# Reshaping a helical minibinder against a DUF7835 domain

The surface this binder covers is built mostly from the strands of a DUF7835 domain-containing protein, with some loop at the edges. It mixes hydrophobic side chains with arginines and aspartates. The 82-residue minibinder meets it with helices 3 and 4 and the loop between them.

Target sequence: MGSDAPGGDSRRETCENCCRETPHDVTVDLLVERAADSSLARRPYRVSTCRECGAESRQAIGQT

Starting binder: SDEKAYKALAKALDIIKEKNPKQRKKAEAVKKKLEKMYKSGKFSKELAKAAISLYNAVKHETDPIILKLLAKEIAKVIDEFN

In silico complex, binder last:
């Protein structure tokens, strides 16, 4: 039966929703934001998704 | 400014090769594709902004897993703008 999840990398992190450490899918996504000059800009975010409940967290990489 | 952004993204790929040697072949291939895109005039202002953000993310990152994922995103954005 076993199956491996494609994409991203797995990492154990505390899940606030599950109130314990769970496996998370970690990926990097470029999210589109409107820049001060009205142009669209992409910024990389670290996205961590709990494999148990699906809760997602996002953190900008670099300047935060 | 486009030249500075191109050089920043090329430098980001060099940093990824140094900090995560398992990504060396992928980063080298992406860098060659980036060079071809820049020389052909396809390096847009929108890509230049993304390139600066990606460089800033890479230059202080130490986690090889995040560096691998950053390399993947750099490759994706290059393919999208090419």

All structures and effects described here come from computation, with no experiment behind them. Each mutant is compared with the baseline, the best design up to that point.

## E73->A

Predicted affinity is essentially unchanged by E73->A. In helix 4, the glutamate rests against target V28, close to the like charge of target D29. Alanine removes that charge but only grazes target V28 and L30, so relief from repulsion may offset lost packing. The baseline stays.

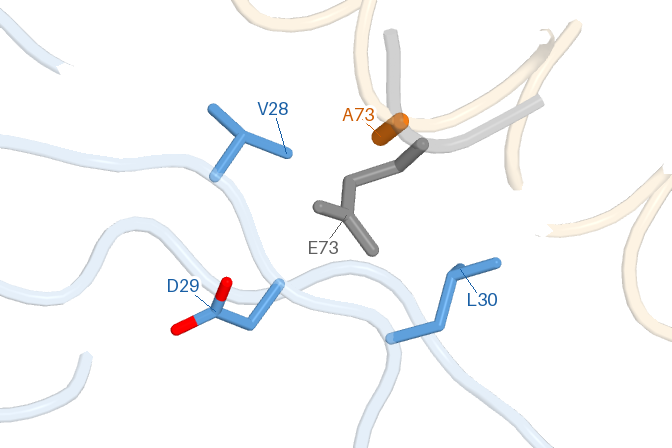
E73->A beside target V28, D29 and L30, with the old side chain gray, the new one orange and target residues blue. Dashes in these pictures mark polar contacts in a single prediction; some don't hold up in repeat predictions, and the text doesn't count them.

## K49->R and L70->F

This double mutant is predicted to bind more weakly and is dropped. In helix 3, K49 forms a salt bridge with target D37 and a hydrogen bond to target S39; arginine loses both despite keeping the charge. In helix 4, phenylalanine presses against target V28, P44 and I61, which L70 only brushes. Either replacement could be responsible.

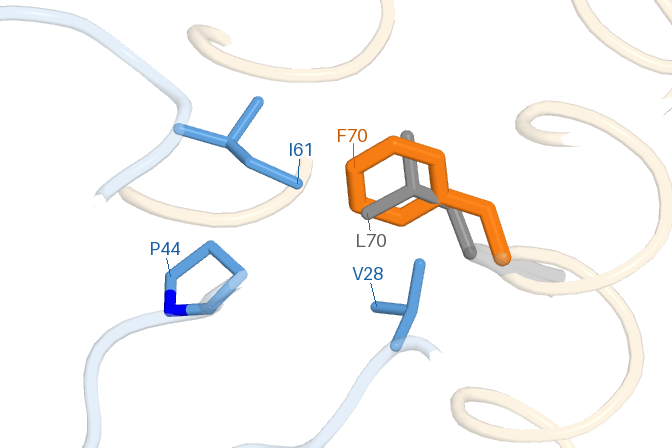
L70->F with target V28, P44 and I61.

## L69->I

L69->I is computed to be unfavorable, so leucine stays. From helix 4 it lies across target V26, T27 and V28. Isoleucine keeps the latter pair but trades V26 for target D9. Branching close to the backbone may fit this strand less well.

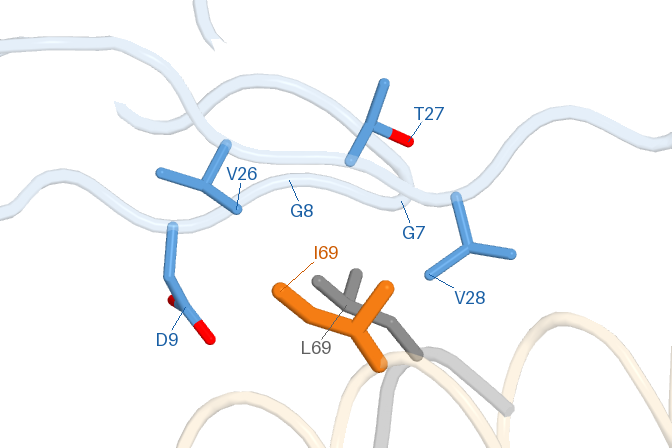
L69->I with target G7, G8, D9 and V26 to V28.

## L54->N

Predicted affinity decreases with L54->N, which is discarded. The helix 3 leucine sits against target L30 and P44, and a polar amide is probably a poor partner for those hydrocarbon side chains. The mutant cannot be placed reliably on the target, so its contacts are unknown.

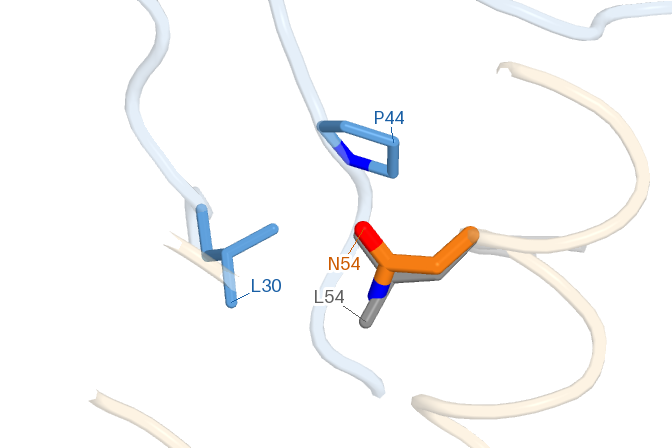
L54->N with target L30 and P44.

## L54->I

With L54->I, predicted binding holds level. Isoleucine keeps the contact with target L30 and gives up P44. Set beside asparagine, this suggests that hydrophobic character matters more here than leucine's exact shape. The baseline keeps L54.

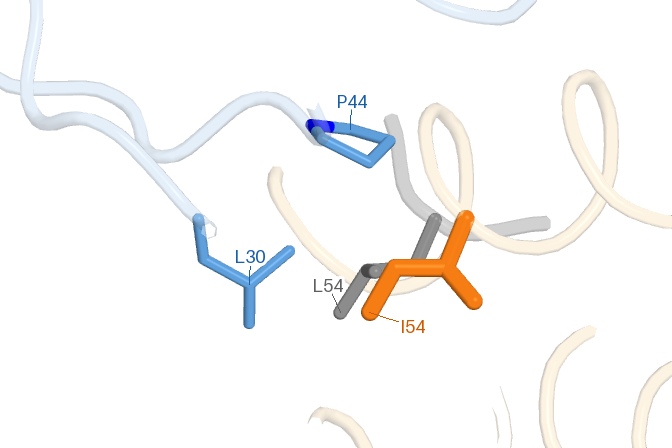
L54->I with target L30 and P44.

## E73->N

E73->N is computed to be neutral and is not adopted. Asparagine removes the charge near target D29, hydrogen-bonds to the target's V28 backbone and touches V28 and L30. These plausible gains bring no clear benefit; as with alanine, the position looks tolerant.

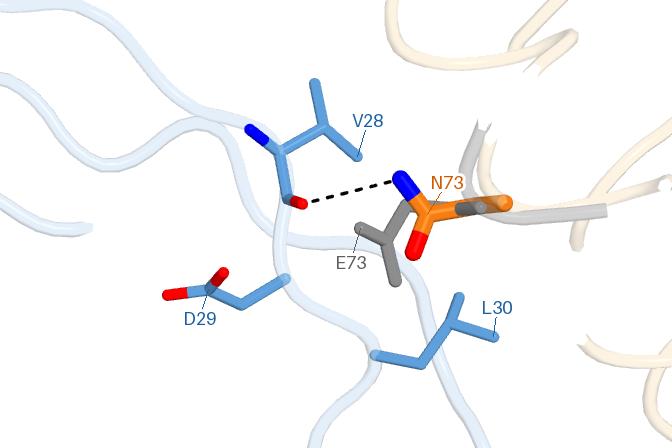
E73->N with target V28, D29 and L30.

## I66->A

The I66->A mutant is predicted to bind far more weakly, and I66 remains. This helix 4 isoleucine leans on target R46, whose long side chain offers a hydrocarbon surface below its charge. Alanine probably leaves a gap, though the mutant yields no dependable bound arrangement to inspect.

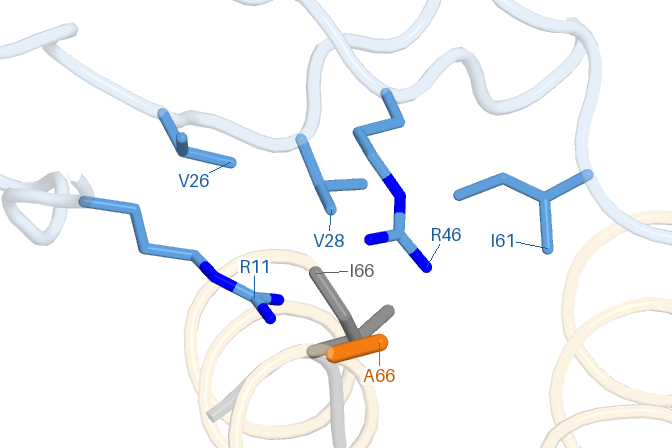
I66->A with target R11, V26, V28, R46 and I61.

## E46->D and K72->R

Together these leave predicted affinity about where it was, and neither is kept. Shortening binder E46 in helix 3 removes a faint contact with target L40. In helix 4, K72 has no consistent partner, whereas arginine hydrogen-bonds to target T27. Meanwhile, binder V77 loses touch with target L30.

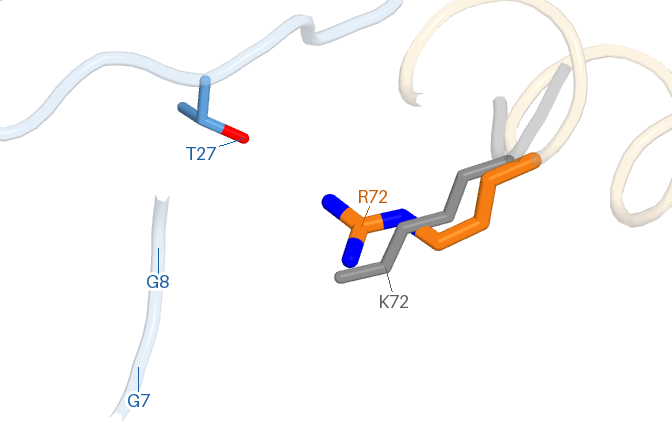
K72->R with target G7, G8 and T27.

## E61->S

E61->S makes little computed difference, so the baseline stands. Glutamate and serine alike only skim target I61 from the binder's loop, which may explain the indifference. Binder H60 gains contact with target G62 and binder I66 with target V28, while binder V77 leaves target L30.

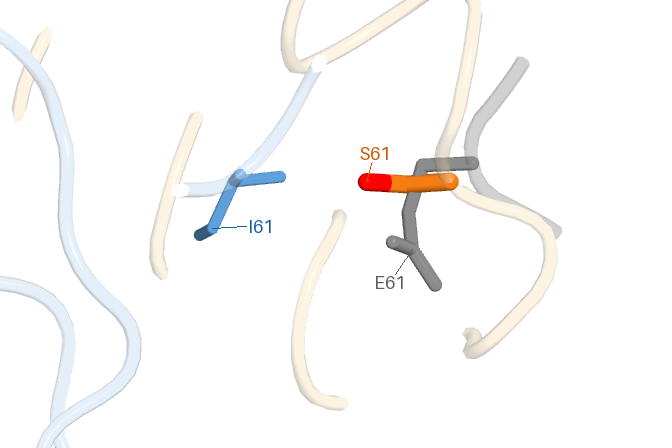
Binder E61->S with target I61.

## L70->K

Predicted affinity decreases sharply with L70->K, and it is rejected. Leucine makes only light contact with target V28, P44 and I61, but all are nonpolar. Burying a charge among them is likely costly, although no reliable complex emerges to confirm this. A lightly touching residue can still be sensitive to replacement.

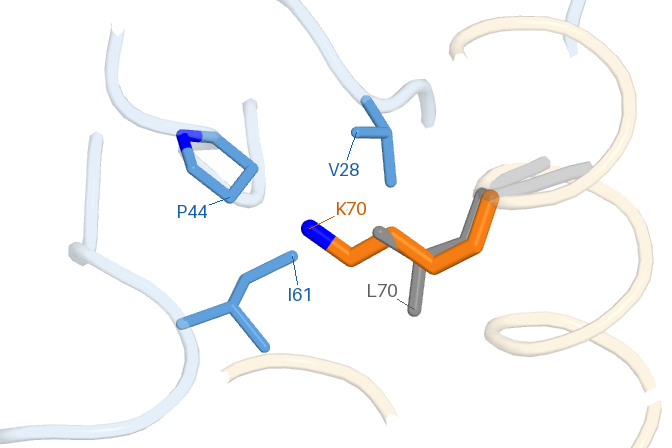
L70->K, overlaid on the earlier design's pose, with target V28, P44 and I61.

## E61->L and K72->H

This pair is predicted to bind about as well as the baseline and is set aside. Leucine settles against target I61 more fully than the loop glutamate does, while histidine at 72 just reaches target P6. Losses elsewhere may balance that: binder L54 leaves target L30, and binder K68 loses its salt bridge with target D9.

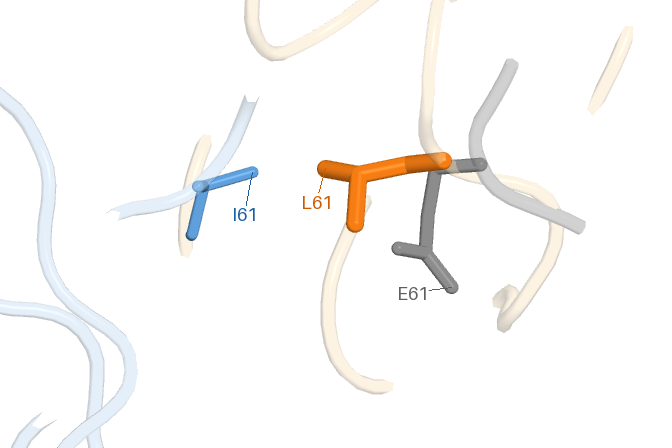
Binder E61->L with target I61.

## S53->N

The S53->N mutant is predicted to bind more tightly and becomes the baseline. In helix 3, serine hardly reaches target R42, R43 and P44. The longer asparagine hydrogen-bonds to the R42 backbone and rests against R43, while binder L70 closes on target P44. The amide seems to have the reach to satisfy an available backbone group on this strand.

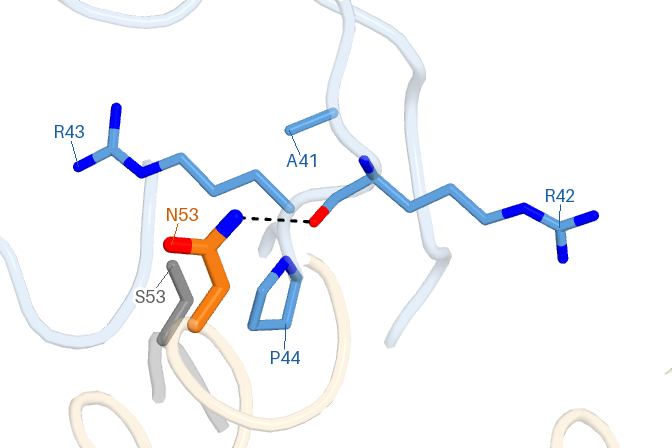
S53->N with target A41, R42, R43 and P44.

## K49->H

On the new baseline, K49->H has no appreciable effect on predicted affinity. Lysine here touches target A41 and hydrogen-bonds to target S39; histidine retains only the A41 contact. Binder E73 gains target L30 as binder L54 loses it. Lysine stays.

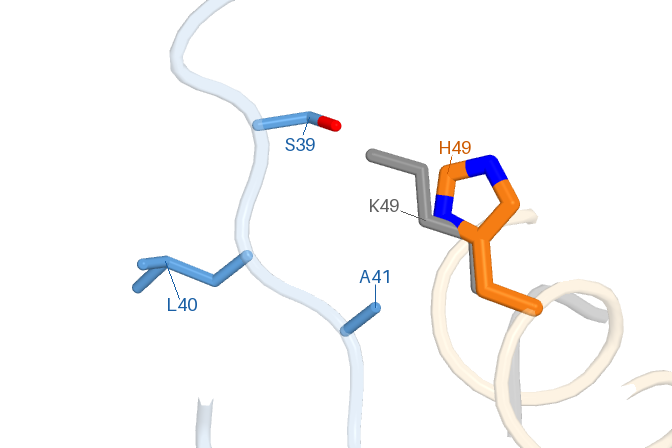
K49->H with target S39, L40 and A41.

## A50->T

A50->T is computed to be favorable and joins N53 in the baseline. The helix 3 alanine scarcely meets target R42. Threonine both nestles against that residue and hydrogen-bonds to its backbone, a combination suited to a side chain with a methyl and a hydroxyl. Binder K45 and E46 also gain contact with target S39 and L40, respectively, suggesting a better-seated helix.

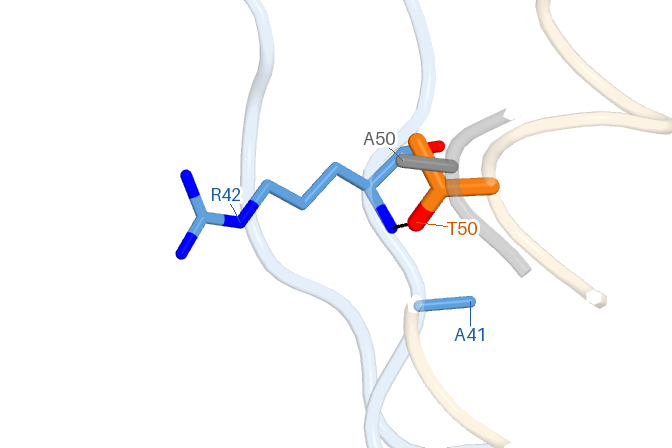
A50->T with target A41 and R42.

## K49->H and I65->L

Predicted affinity increases with this pair, and both are carried forward. In this baseline, K49 touches target A35 and A41 and forms a salt bridge with D37. Histidine lies against all of them and hydrogen-bonds to target D37 and S39. At the start of helix 4, I65 contacts only target D9, whereas leucine also reaches R11 and V26.

The earlier neutral result for K49->H makes leucine a tempting explanation. However, that baseline lacked T50 and histidine made different contacts there, so the credit cannot be assigned.

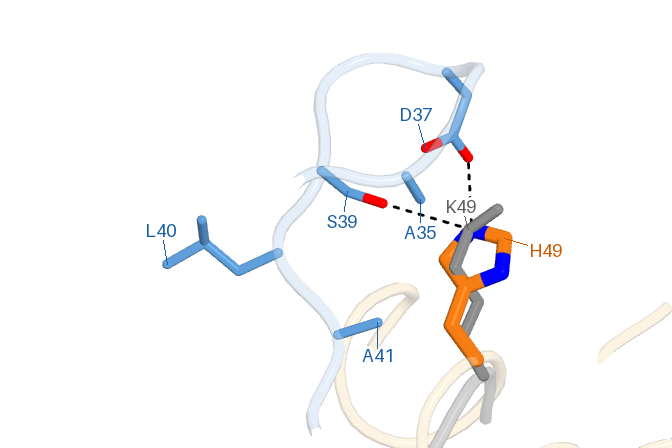
K49->H with target A35, D37, S39, L40 and A41.

## L69->K

Predicted binding is much the same with L69->K, so L69 is retained. Lysine preserves leucine's contacts with target T27 and V28, adds V26 and forms a salt bridge with target D9. Binder K68 loses its own bridge to D9, so the charge pair has effectively moved. A flexible chain seems able to follow this strand where isoleucine fits less well.

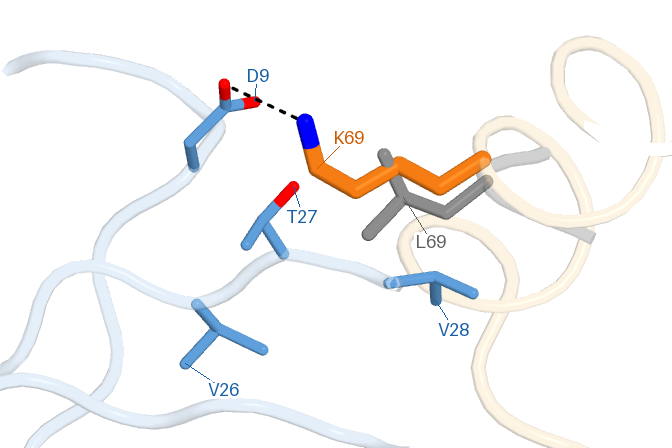
L69->K with target D9, V26, T27 and V28.

## E80->M

E80->M is neutral in the calculations and goes no further. Near the end of helix 4, methionine exchanges glutamate's salt bridge with target R42 for nonpolar contact with the same arginine. Binder F81 loses R42, and binder K68 loses target D9. The bridge from position 80 appears dispensable.

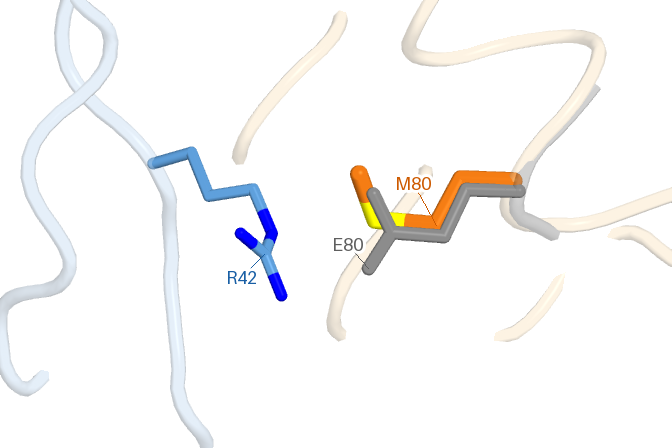
E80->M with target R42.

## L54->V and A57->Y

This combination is computed to be strongly unfavorable and is discarded. Valine loses L54's contact with target P44 and only grazes target L30. Tyrosine, one turn along helix 3, meets target P44 and I61 just as alanine does, but with much more bulk. Binder L70 loses P44, and binder L65 loses target V26. Crowding by the ring, a gap left by valine, or both could be at work.

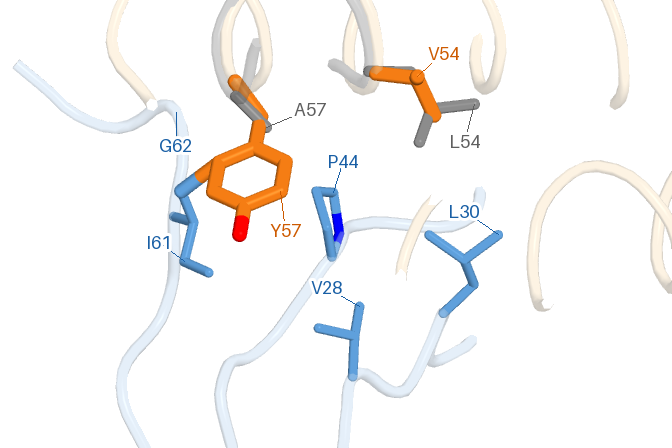
A57->Y and L54->V with target V28, L30, P44, I61 and G62.

## E46->L and L65->F

The mutant carrying both is predicted to bind much more weakly, and neither is kept. Binder E46 now touches target L40 and forms a salt bridge with target R42; leucine gains target A41 but cannot make the bridge. Phenylalanine at 65 retains target R11 and V26 but loses D9. Binder F81 also parts from R42. The lost charge pair and the bulkier ring are both plausible causes.

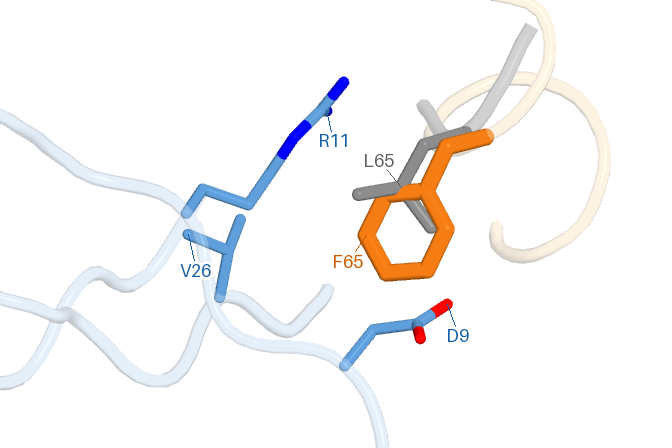
L65->F with target D9, R11 and V26.

## The resulting design

The best design carries K49->H, A50->T, S53->N and I65->L. It is predicted to bind far more tightly than the starting binder, and its interface is modelled with confidence.

Final binder: SDEKAYKALAKALDIIKEKNPKQRKKAEAVKKKLEKMYKSGKFSKELAHTAINLYNAVKHETDPLILKLLAKEIAKVIDEFN

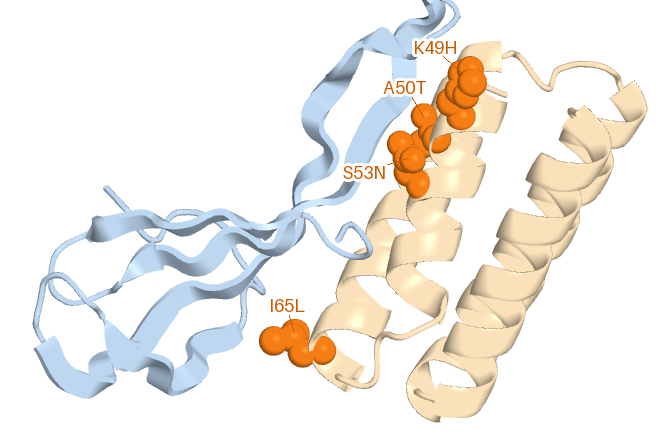
The final complex, with the target pale blue, the binder pale orange and side chains that differ from the start as orange spheres.

## What this target wants

The predictions favor modest polar side chains that reach the backbone of target R42, as binder T50 and N53 do. They also favor H49 and L65 as a pair, with histidine hydrogen-bonding to target D37 and S39 and leucine spanning target D9, R11 and V26.

Hydrophobic support matters too: leucine or isoleucine at binder 54, I66 against target R46, and L70 beside target P44. Binder 69 accepts leucine or lysine along target T27 and V28. Binder 61, 72, 73 and 80 tolerate the replacements tried, and extra contacts there bring no clear predicted gain.

The predictions argue against asparagine at binder 54, alanine at 66, isoleucine at 69 and a charge like lysine's at 70. Aromatic rings at 57, 65 and 70 deserve caution, though each appears only alongside another replacement. Keeping A57 small and preserving the salt bridge from binder E46 to target R42 are the safer choices.